A site built largely from β-strands poses a double chemical problem. Backbone amides and carbonyls need hydrogen-bond partners in the right geometry, while the side chains around them, some greasy and some charged, each need a compatible neighbor. The target here was a cupin type-1 domain-containing protein from Acidobacteriota, and the starting design was an 85-residue minibinder. Every structure and binding outcome below came from computation, with nothing measured in the laboratory.

Target sequence: MPCGEQASTPPPGATPGGITHDSQTEGYVIVSGSGTLITGGHIVNGTSSAADSAVTKELNGPSCSGLIAGNDVVKRAVKTGDIIIIPAGVPHGWTDITDHVDYLSLRPSDHVLQAGYVHPAISKR

Starting binder: MKLYRFVVHRNGEPVDNLVLADGEVGVAYAGPLAIELRADEEAGKLRVKVRADPNAPDKSAAGLTPRRMTLPLDADEYEHDLIRR

Modelled complex:
């Protein structure tokens, strides 16, 4: 199932390997290693996670995977001890992992696994 | 009863998964490390201990002094955001 913006020619500089989670805010805690974390923007040419898959039901909730593009994309080097908040609906991915990066993802609520649920924090700016 | 899911990733891939109730202690593994976790709802904290895993084939963390950290338990309550989303 397609999701995100559809473009026959992706924008220059679009980054592969992005994902959004419709229902889940995550807290990353970097426990080992380093890398560049990419956040923000929007998904281009995405594919929705299958609603009946184990990944959707047990791990990520409804998700969209594709390219990350946009003017508000942020790339930041992270290292051990860094804490990153990734709100529901925000694209994210990795680049420039030279050796490894290990991180804990806090997933606080079983609501994130319900189709159509939108985390309150994403709508409260 | 509220359950807390903790997913350990290496290089963007999930490598371990724990589901804990308040007060339960679990251990997750990433490469040479063992990561001990306890949800403490009364304090509103996730309690974390990072130590070497003595059974890991990768011995690069051998001799590591265990590191303890205490973090907000609910991700929506994190006061510090190094990367805006």
């Amino acid at each position: 199932m397609p999701c995100g913006e559809q473009a026959s020619t992706p924008p220059p500089g679009a980054t592969p390997g992005g994902i959004t989670h419709d229902s889940q805010t995550e807290g990353y805690v970097i426990v080992s290693g380093s890398g560049t974390l990419i956040t923000g923007g929007h998904i281009v040419n995405g594919t929705s996670s299958a609603a009946d898959s184990a990944v959707t039901k047990e791990l990520n909730g409804p998700s969209c995977s594709g390219l990350i593009a946009g003017n508000d994309v942020v790339k930041r080097a992270v290292k051990t001890g860094d804490i990153i908040i990734i709100p529901a609906g925000v694209p994210h991915g990795w680049t420039d992992i030279t050796d490894h990066v290990d991180y804990l993802s806090l997933r606080p609520s079983d609501h994130v696994l319900q189709a159509g649920y939108v985390h309150p924090a994403i709508s409260k700016r | 009863m509220k359950l807390y899911r903790f997913v350990v990733h290496r290089n963007g891939e999930p490598v371990d998964n724990l589901v804990l109730a308040d007060g339960e202690v679990g251990v997750a593994y990433a490469g040479p490390l063992a990561i001990e976790l306890r949800a403490d709802e009364e304090a509103g904290k996730l309690r974390v201990k990072v130590r070497a895993d003595p059974n890991a084939p990768d011995k690069s963390a051998a001799g590591l002094t265990p590191r303890r950290m205490t973090l907000p338990l609910d991700a929506d309550e994190y006061e510090h955001d190094l990367i805006r989303r």

In the starting model, the binder's first strand paired with the target's Y103, S105 and R107, while other binder side chains lay against the target's V29, I83, L104 and L106. Each round edited the best design so far, called the template, and was compared with it.

## Round 1: R5Q

R5Q was predicted to boost binding. The binder's R5, in the first strand, had hydrogen-bonded to the backbone of target E58, paired its own backbone with target R107, and rested against that arginine. Glutamine gave up the E58 bond in this model but kept both R107 interactions and reached target L113. Nearby, binder N17 and V19 gained contacts with the target loop spanning L113 to Y117, while binder P14 left target L59.

Removing a positive charge from beside R107 plausibly relieved repulsion while keeping a polar side chain. R5Q entered the template.

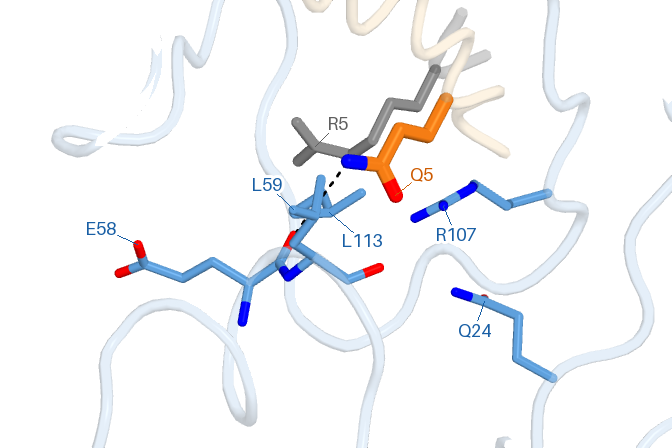
R5Q, with the old side chain in gray, the new one in orange, and target residues including E58, R107 and L113 in blue. Dashes in these pictures mark polar contacts in a single prediction; the discussion ignores those that don't recur across predictions.

## Round 2: N11D/I35T/L71E

Predicted binding was much weaker with N11D/I35T/L71E, and the model could not place the variant reliably. In the template, the binder's loop residue N11 had hydrogen-bonded to the backbone of target V101 and touched I97 and H100. Binder I35 had covered target L104, and binder L71 had covered target V29 and I83.

Aspartate lacks asparagine's side-chain donor, and the other edits put polar groups against hydrocarbon. Any of these could have been costly, so the template stayed as it was.

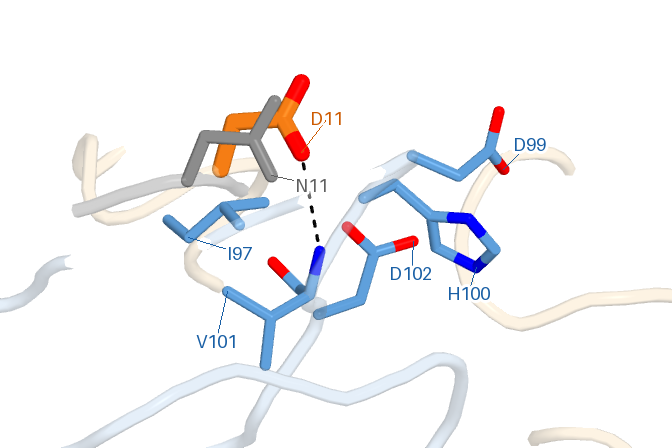
N11D beside target I97, H100, V101 and D102.

## Round 3: V7I/N17E/R67K

The calculation disfavored V7I/N17E/R67K and gave no trustworthy complex. Binder V7 had sat against target L59 and R107 while pairing with the backbone of S105. Binder N17, in the second strand, had bonded to the backbone of target Y117 and touched I122, whereas binder R67 had only grazed target T80.

Glutamate could not donate a side-chain hydrogen bond as asparagine could, making N17E a reasonable but unproven suspect. None of the edits was kept.

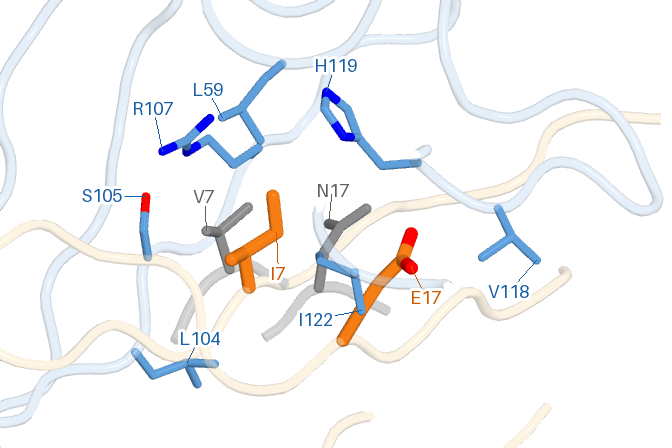
V7I and N17E among target residues including L59, S105, R107 and I122.

## Round 4: R10Q/D53S/R85K

With R10Q/D53S/R85K, the modelled interaction got weaker. Binder R10 had formed a salt bridge with target D102 and leaned on H100, but glutamine merely brushed V101 and D102. The binder's loop residue D53 had paired with target R125, and serine found no lasting partner. At binder position 85, lysine brought its charge close to target K79.

Losing complementary charges while adding a repulsion offered a likely explanation, though the shares could not be separated. The template was retained.

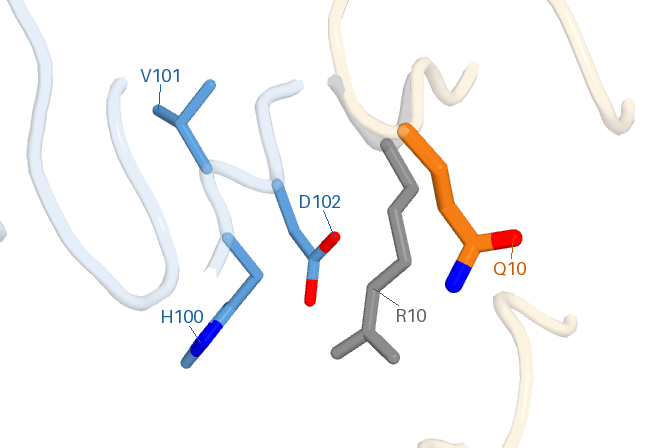
R10Q next to target H100, V101 and D102.

## Round 5: V7P

V7P alone made the design far less likely to bind, by the model, and left its position on the target uncertain. Valine had lain in the middle of the binder's first strand, its backbone bonded to target S105 and its side chain against L59 and R107.

Proline has no backbone NH to donate, and its ring fits poorly within a regular strand. It probably broke the pairing between the proteins, and it was discarded.

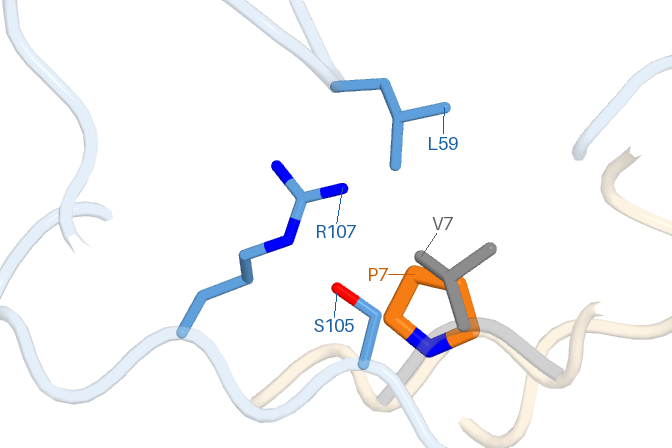
V7P with target L59, S105 and R107.

## Round 6: L37K/L71P/L82A

L37K/L71P/L82A was strongly disfavored by the calculation, which found no dependable binding arrangement. These binder leucines, each in a different strand, had contacted the target: L37 at L104, L71 at V29 and I83, and L82 at R76.

Lysine introduced charge at a greasy contact, proline threatened a strand, and alanine removed bulk. The binder's own fold may also have suffered. No single cause could be identified, and the leucines stayed.

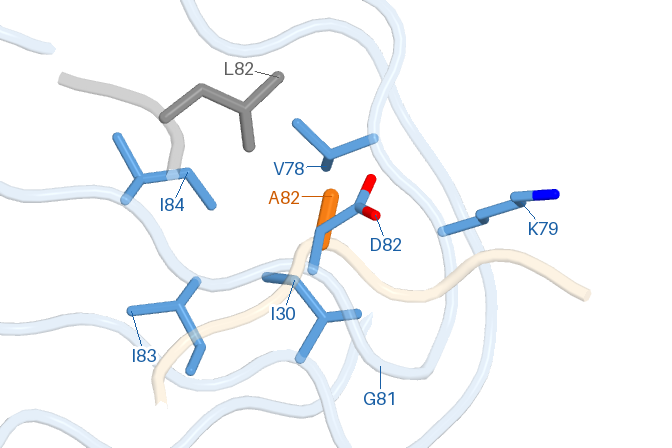
L82A, with the variant laid onto the earlier design's pose, near target residues including D82, I83 and I84.

## Round 7: V15W/L37F/H80F

V15W/L37F/H80F was predicted to diminish binding sharply, again without a credible pose. Binder V15 had only skimmed target I122 and S123, and binder H80 had skimmed target I85, while binder L37 had rested on target L104.

All the replacements were larger, nonpolar and aromatic. Such rings help only where there is room, so crowding was possible, but the contacts did not establish it. The template did not change.

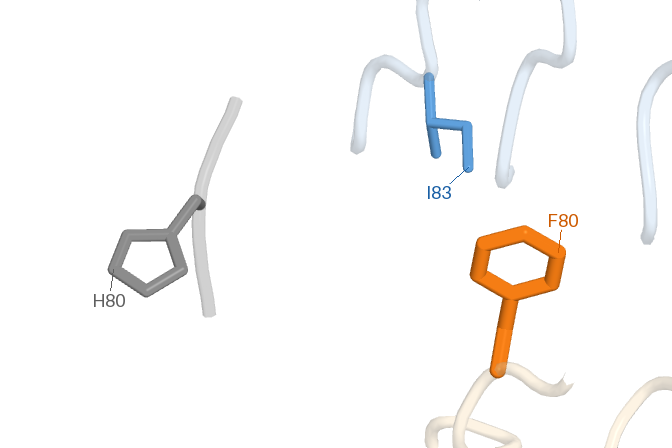
H80F near target I83, with the variant laid onto the earlier design's pose.

## Round 8: N55A/D81L/R84K

N55A/D81L/R84K left predicted binding about the same. The binder's loop residue D81 had formed a salt bridge with target R76 and a backbone bond with I85. Leucine instead met target V29 as the pose shifted. Binder position 55 had no consistent partner either way, and position 84 lost its faint contacts.

Binder L3, Q5 and P14 also lost contacts with target Q114, L113 and I122, respectively. The new hydrophobic contact may have offset some of these losses, but the edits were not adopted.

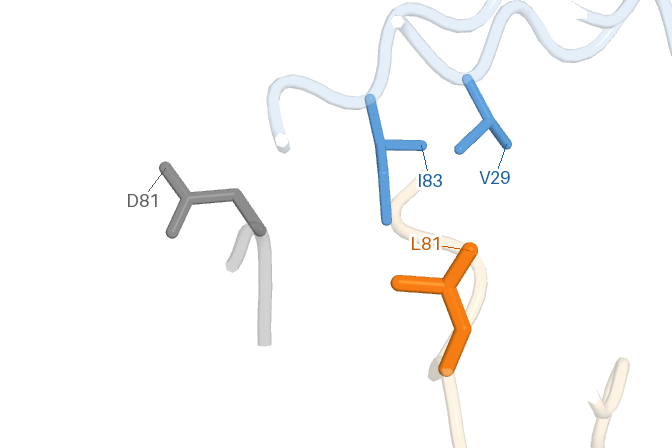
D81L with target V29 and I83, the old binder laid onto the new pose.

## Round 9: V7I/H9Y/M69Y

The modelled interaction got stronger with V7I/H9Y/M69Y. Binder I7 preserved valine's contacts with target L59, S105 and R107. Further along that strand, binder Y9 kept histidine's backbone pairing and side-chain contact with target Y103, then added contact with S105 and a hydrogen bond to R107. Binder Y69 held target V29, as methionine had, and extended to G81. Elsewhere, binder V19 lost touch with target L113.

Tyrosine's long ring and terminal hydroxyl seemed suited to spanning the target strand, although no edit could claim the gain alone. All were carried forward, and the presence of V7I suggested that it had not been the main problem in round 3.

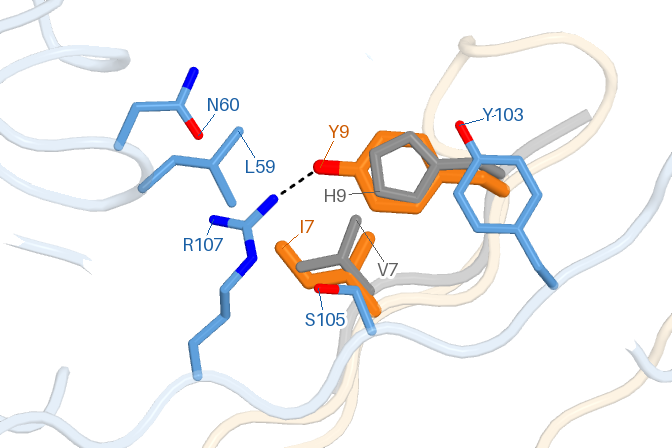
H9Y and V7I against target residues including L59, Y103, S105 and R107.

## Round 10: V8A

Predicted binding was weaker after V8A. Both valine and alanine at this first-strand position made only glancing contact with target Y103 and L104, though binder A75 lost its contact with target P108.

The local contacts explained little. Valine favors strands more than alanine does and may have supported the binder's shape. It remained in the template.

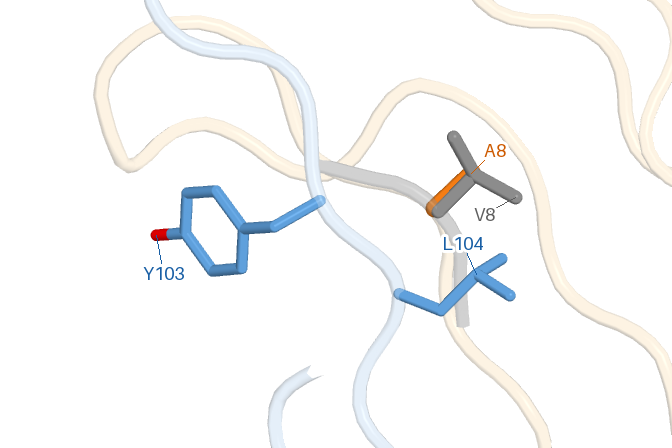
V8A near target Y103 and L104.

## Round 11: N17S/V27T/A75I

The calculation favored N17S/V27T/A75I. The binder's loop residue A75 had reached only target P108, whereas isoleucine also engaged T25, E26, I85 and L106. Binder S17 bonded to the backbone of target H119 in place of asparagine's bond to Y117, and position 27 stayed without a regular target partner. Binder Y4 gained target L106, while binder V48, H80 and I83 lost interactions with the target.

A larger branched side chain filling a partly hydrophobic recess was the most apparent explanation, but A75I was never tested alone. The combination became the template.

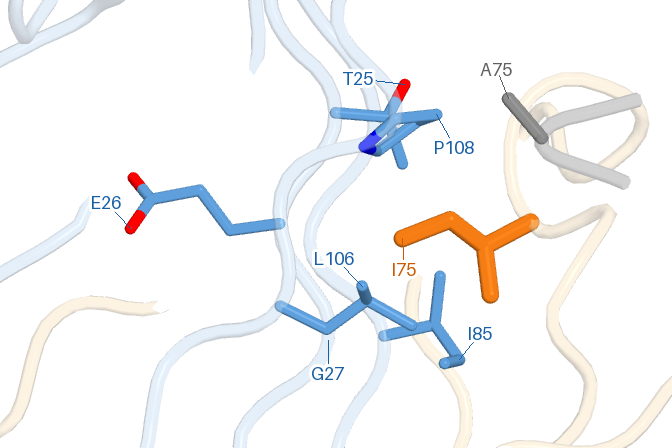
A75I amid target T25, E26, G27, I85, L106 and P108.

## Round 12: L33E/N55Y/L73E

By the model, L33E/N55Y/L73E was much less likely to bind. Binder L33, in the fourth strand, had covered target V31. Glutamate hydrogen-bonded to target S32 instead, but sat near the like charge of D102. Binder Y55 and E73 lost the light contacts their predecessors had made with target R125 and with L106 and P108, respectively.

The pose shifted. Binder H80 gained target V29 and G81, but Y4 left target L106 and Q5 lost hydrogen bonds to target E58 and R107. A new hydrogen bond apparently could not repay repulsion and disturbed strand pairing, and the variant was dropped.

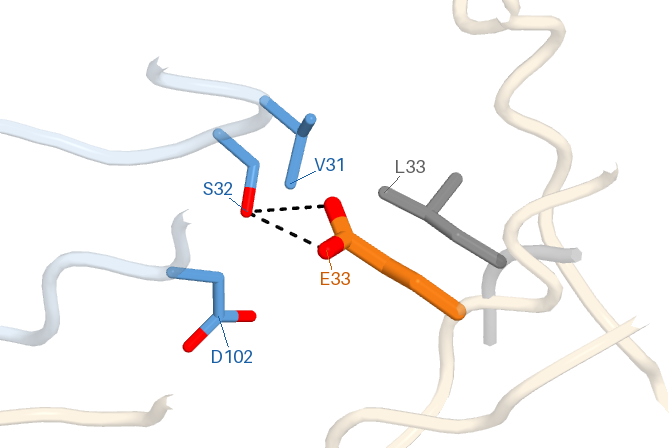
L33E with target V31, S32 and D102.

## Round 13: R84L

R84L was predicted to diminish binding greatly. Binder R84, in the seventh strand, had paired its backbone with target I83 and lain against that residue. Leucine made no persistent contact, and in the shifted pose binder R10 lost target H100 while V19 lost target Q114 and A115.

Leucine can form the same backbone bonds, so the contacts did not reveal why the pose moved. Since lysine had been tolerated in round 8, a long polar side chain may have suited this position. Arginine stayed.

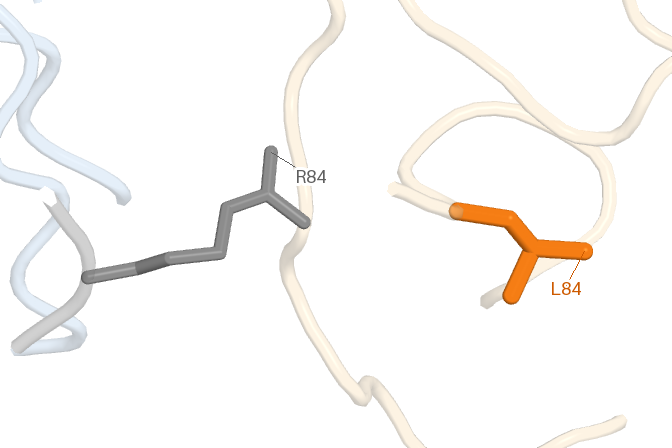
R84L, with the old binder laid onto the new pose and no target residue close enough to be drawn.

## Round 14: I83T

With I83T, the modelled interaction became far weaker. The binder's I83 had rested against target R76, but threonine had no stable partner. Distant contacts also disappeared, between binder P14 and target I122 and between binder V19 and target Q114 and A115.

Threonine kept the branching but was smaller and more polar. The lost hydrophobic character may have mattered to the interface or to the binder's own packing. The edit was rejected.

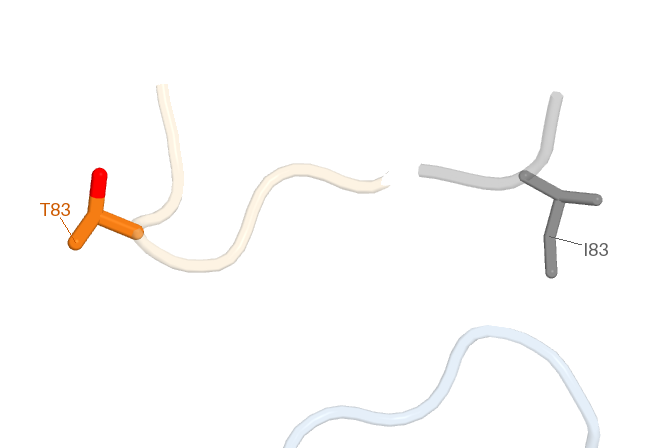
I83T, with the old binder laid onto the new pose and no target residue near enough to show.

## Round 15: V19I/R84Q/R85K

Predicted binding was essentially unchanged by V19I/R84Q/R85K. Binder V19 had nestled against the target's L113 to Y117 loop and bonded to the backbones of G116 and Y117, all of which isoleucine lost. Binder Q84 kept the backbone bond to target I83, consistent with tolerance for long polar residues there. Binder K85, replacing a lightly engaged arginine, gained a salt bridge to target D82 and a bond to the backbone of A77.

Gains at one end may have balanced losses at the other. The template was kept.

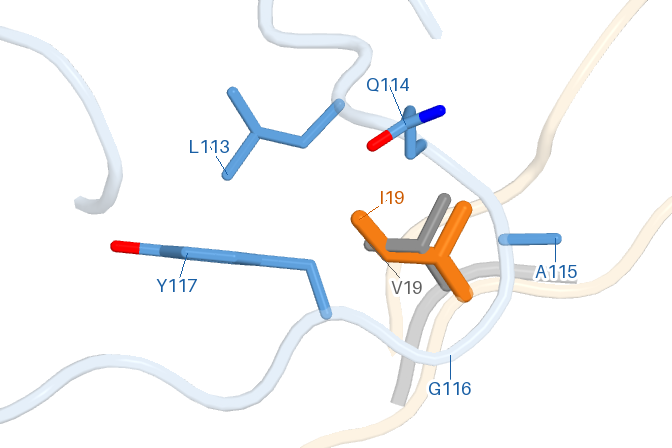
V19I beside target L113, Q114, A115, G116 and Y117.

## Round 16: Y69M/D76E/I83V

Y69M/D76E/I83V made no appreciable difference to the modelled interaction. Binder M69 kept target V29 and traded G81 for V31, while binder E76 sat more firmly against target P108 than aspartate had. Binder V83 only brushed target R76 and the D82 to I84 stretch, and binder L33, L46 and L82 lost hydrophobic contacts.

Valine's tolerance here, unlike threonine's, suggested that nonpolar character at position 83 mattered more than close contact with R76. Tyrosine also appeared dispensable at position 69 in this combination. These edits were not taken up.

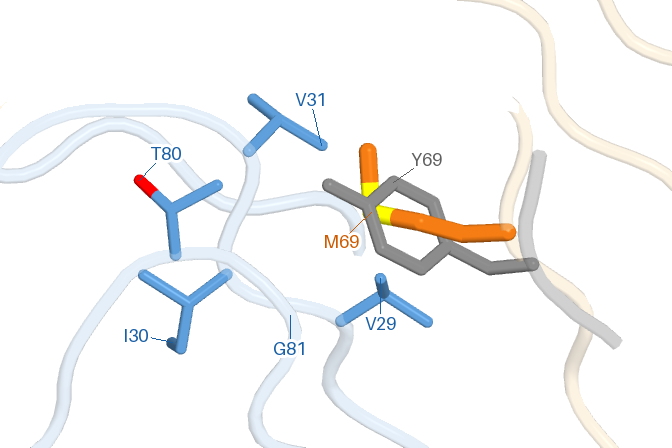
Y69M with target residues including V29, V31 and G81.

## The resulting design and what the target wants

The best design overall came from round 11 and carried R5Q/V7I/H9Y/N17S/V27T/M69Y/A75I. Its predicted binding was much stronger than that of the starting design, and its interface was modelled with confidence.

Final binder: MKLYQFIVYRNGEPVDSLVLADGEVGTAYAGPLAIELRADEEAGKLRVKVRADPNAPDKSAAGLTPRRYTLPLDIDEYEHDLIRR

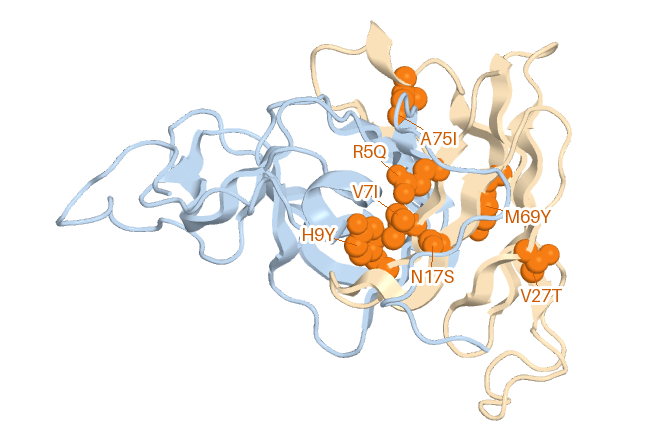
The final complex, with the target in pale blue, the binder in pale orange, and side chains that differ from the start as orange spheres.

Above all, the predictions favored an unbroken binder strand paired with the target from V101 to R107. Along it, they favored neutral glutamine at position 5 beside target R107, valine or isoleucine at 7, and valine at 8. The best design also used tyrosine at 9 to reach target R107, arginine at 10 opposite target D102, and asparagine at 11 to bond with target V101, although these were only varied alongside other edits.

Around that strand, the favored designs covered the target's V29, V31, I83, I85, L104 and L106 with leucines at binder positions 33, 37 and 71, tyrosine or methionine at 69, and isoleucine at 75. They kept a nonpolar branched residue at 83, a long polar one at 84, and aspartate at 53 facing target R125.

The calculations disfavored proline in the pairing strand, threonine at 83 and leucine at 84. They also disfavored combinations that placed charge on hydrophobic contacts, brought an acid near target D102, gave up the salt bridges to target D102 and R125 together, or added several bulky aromatics at once.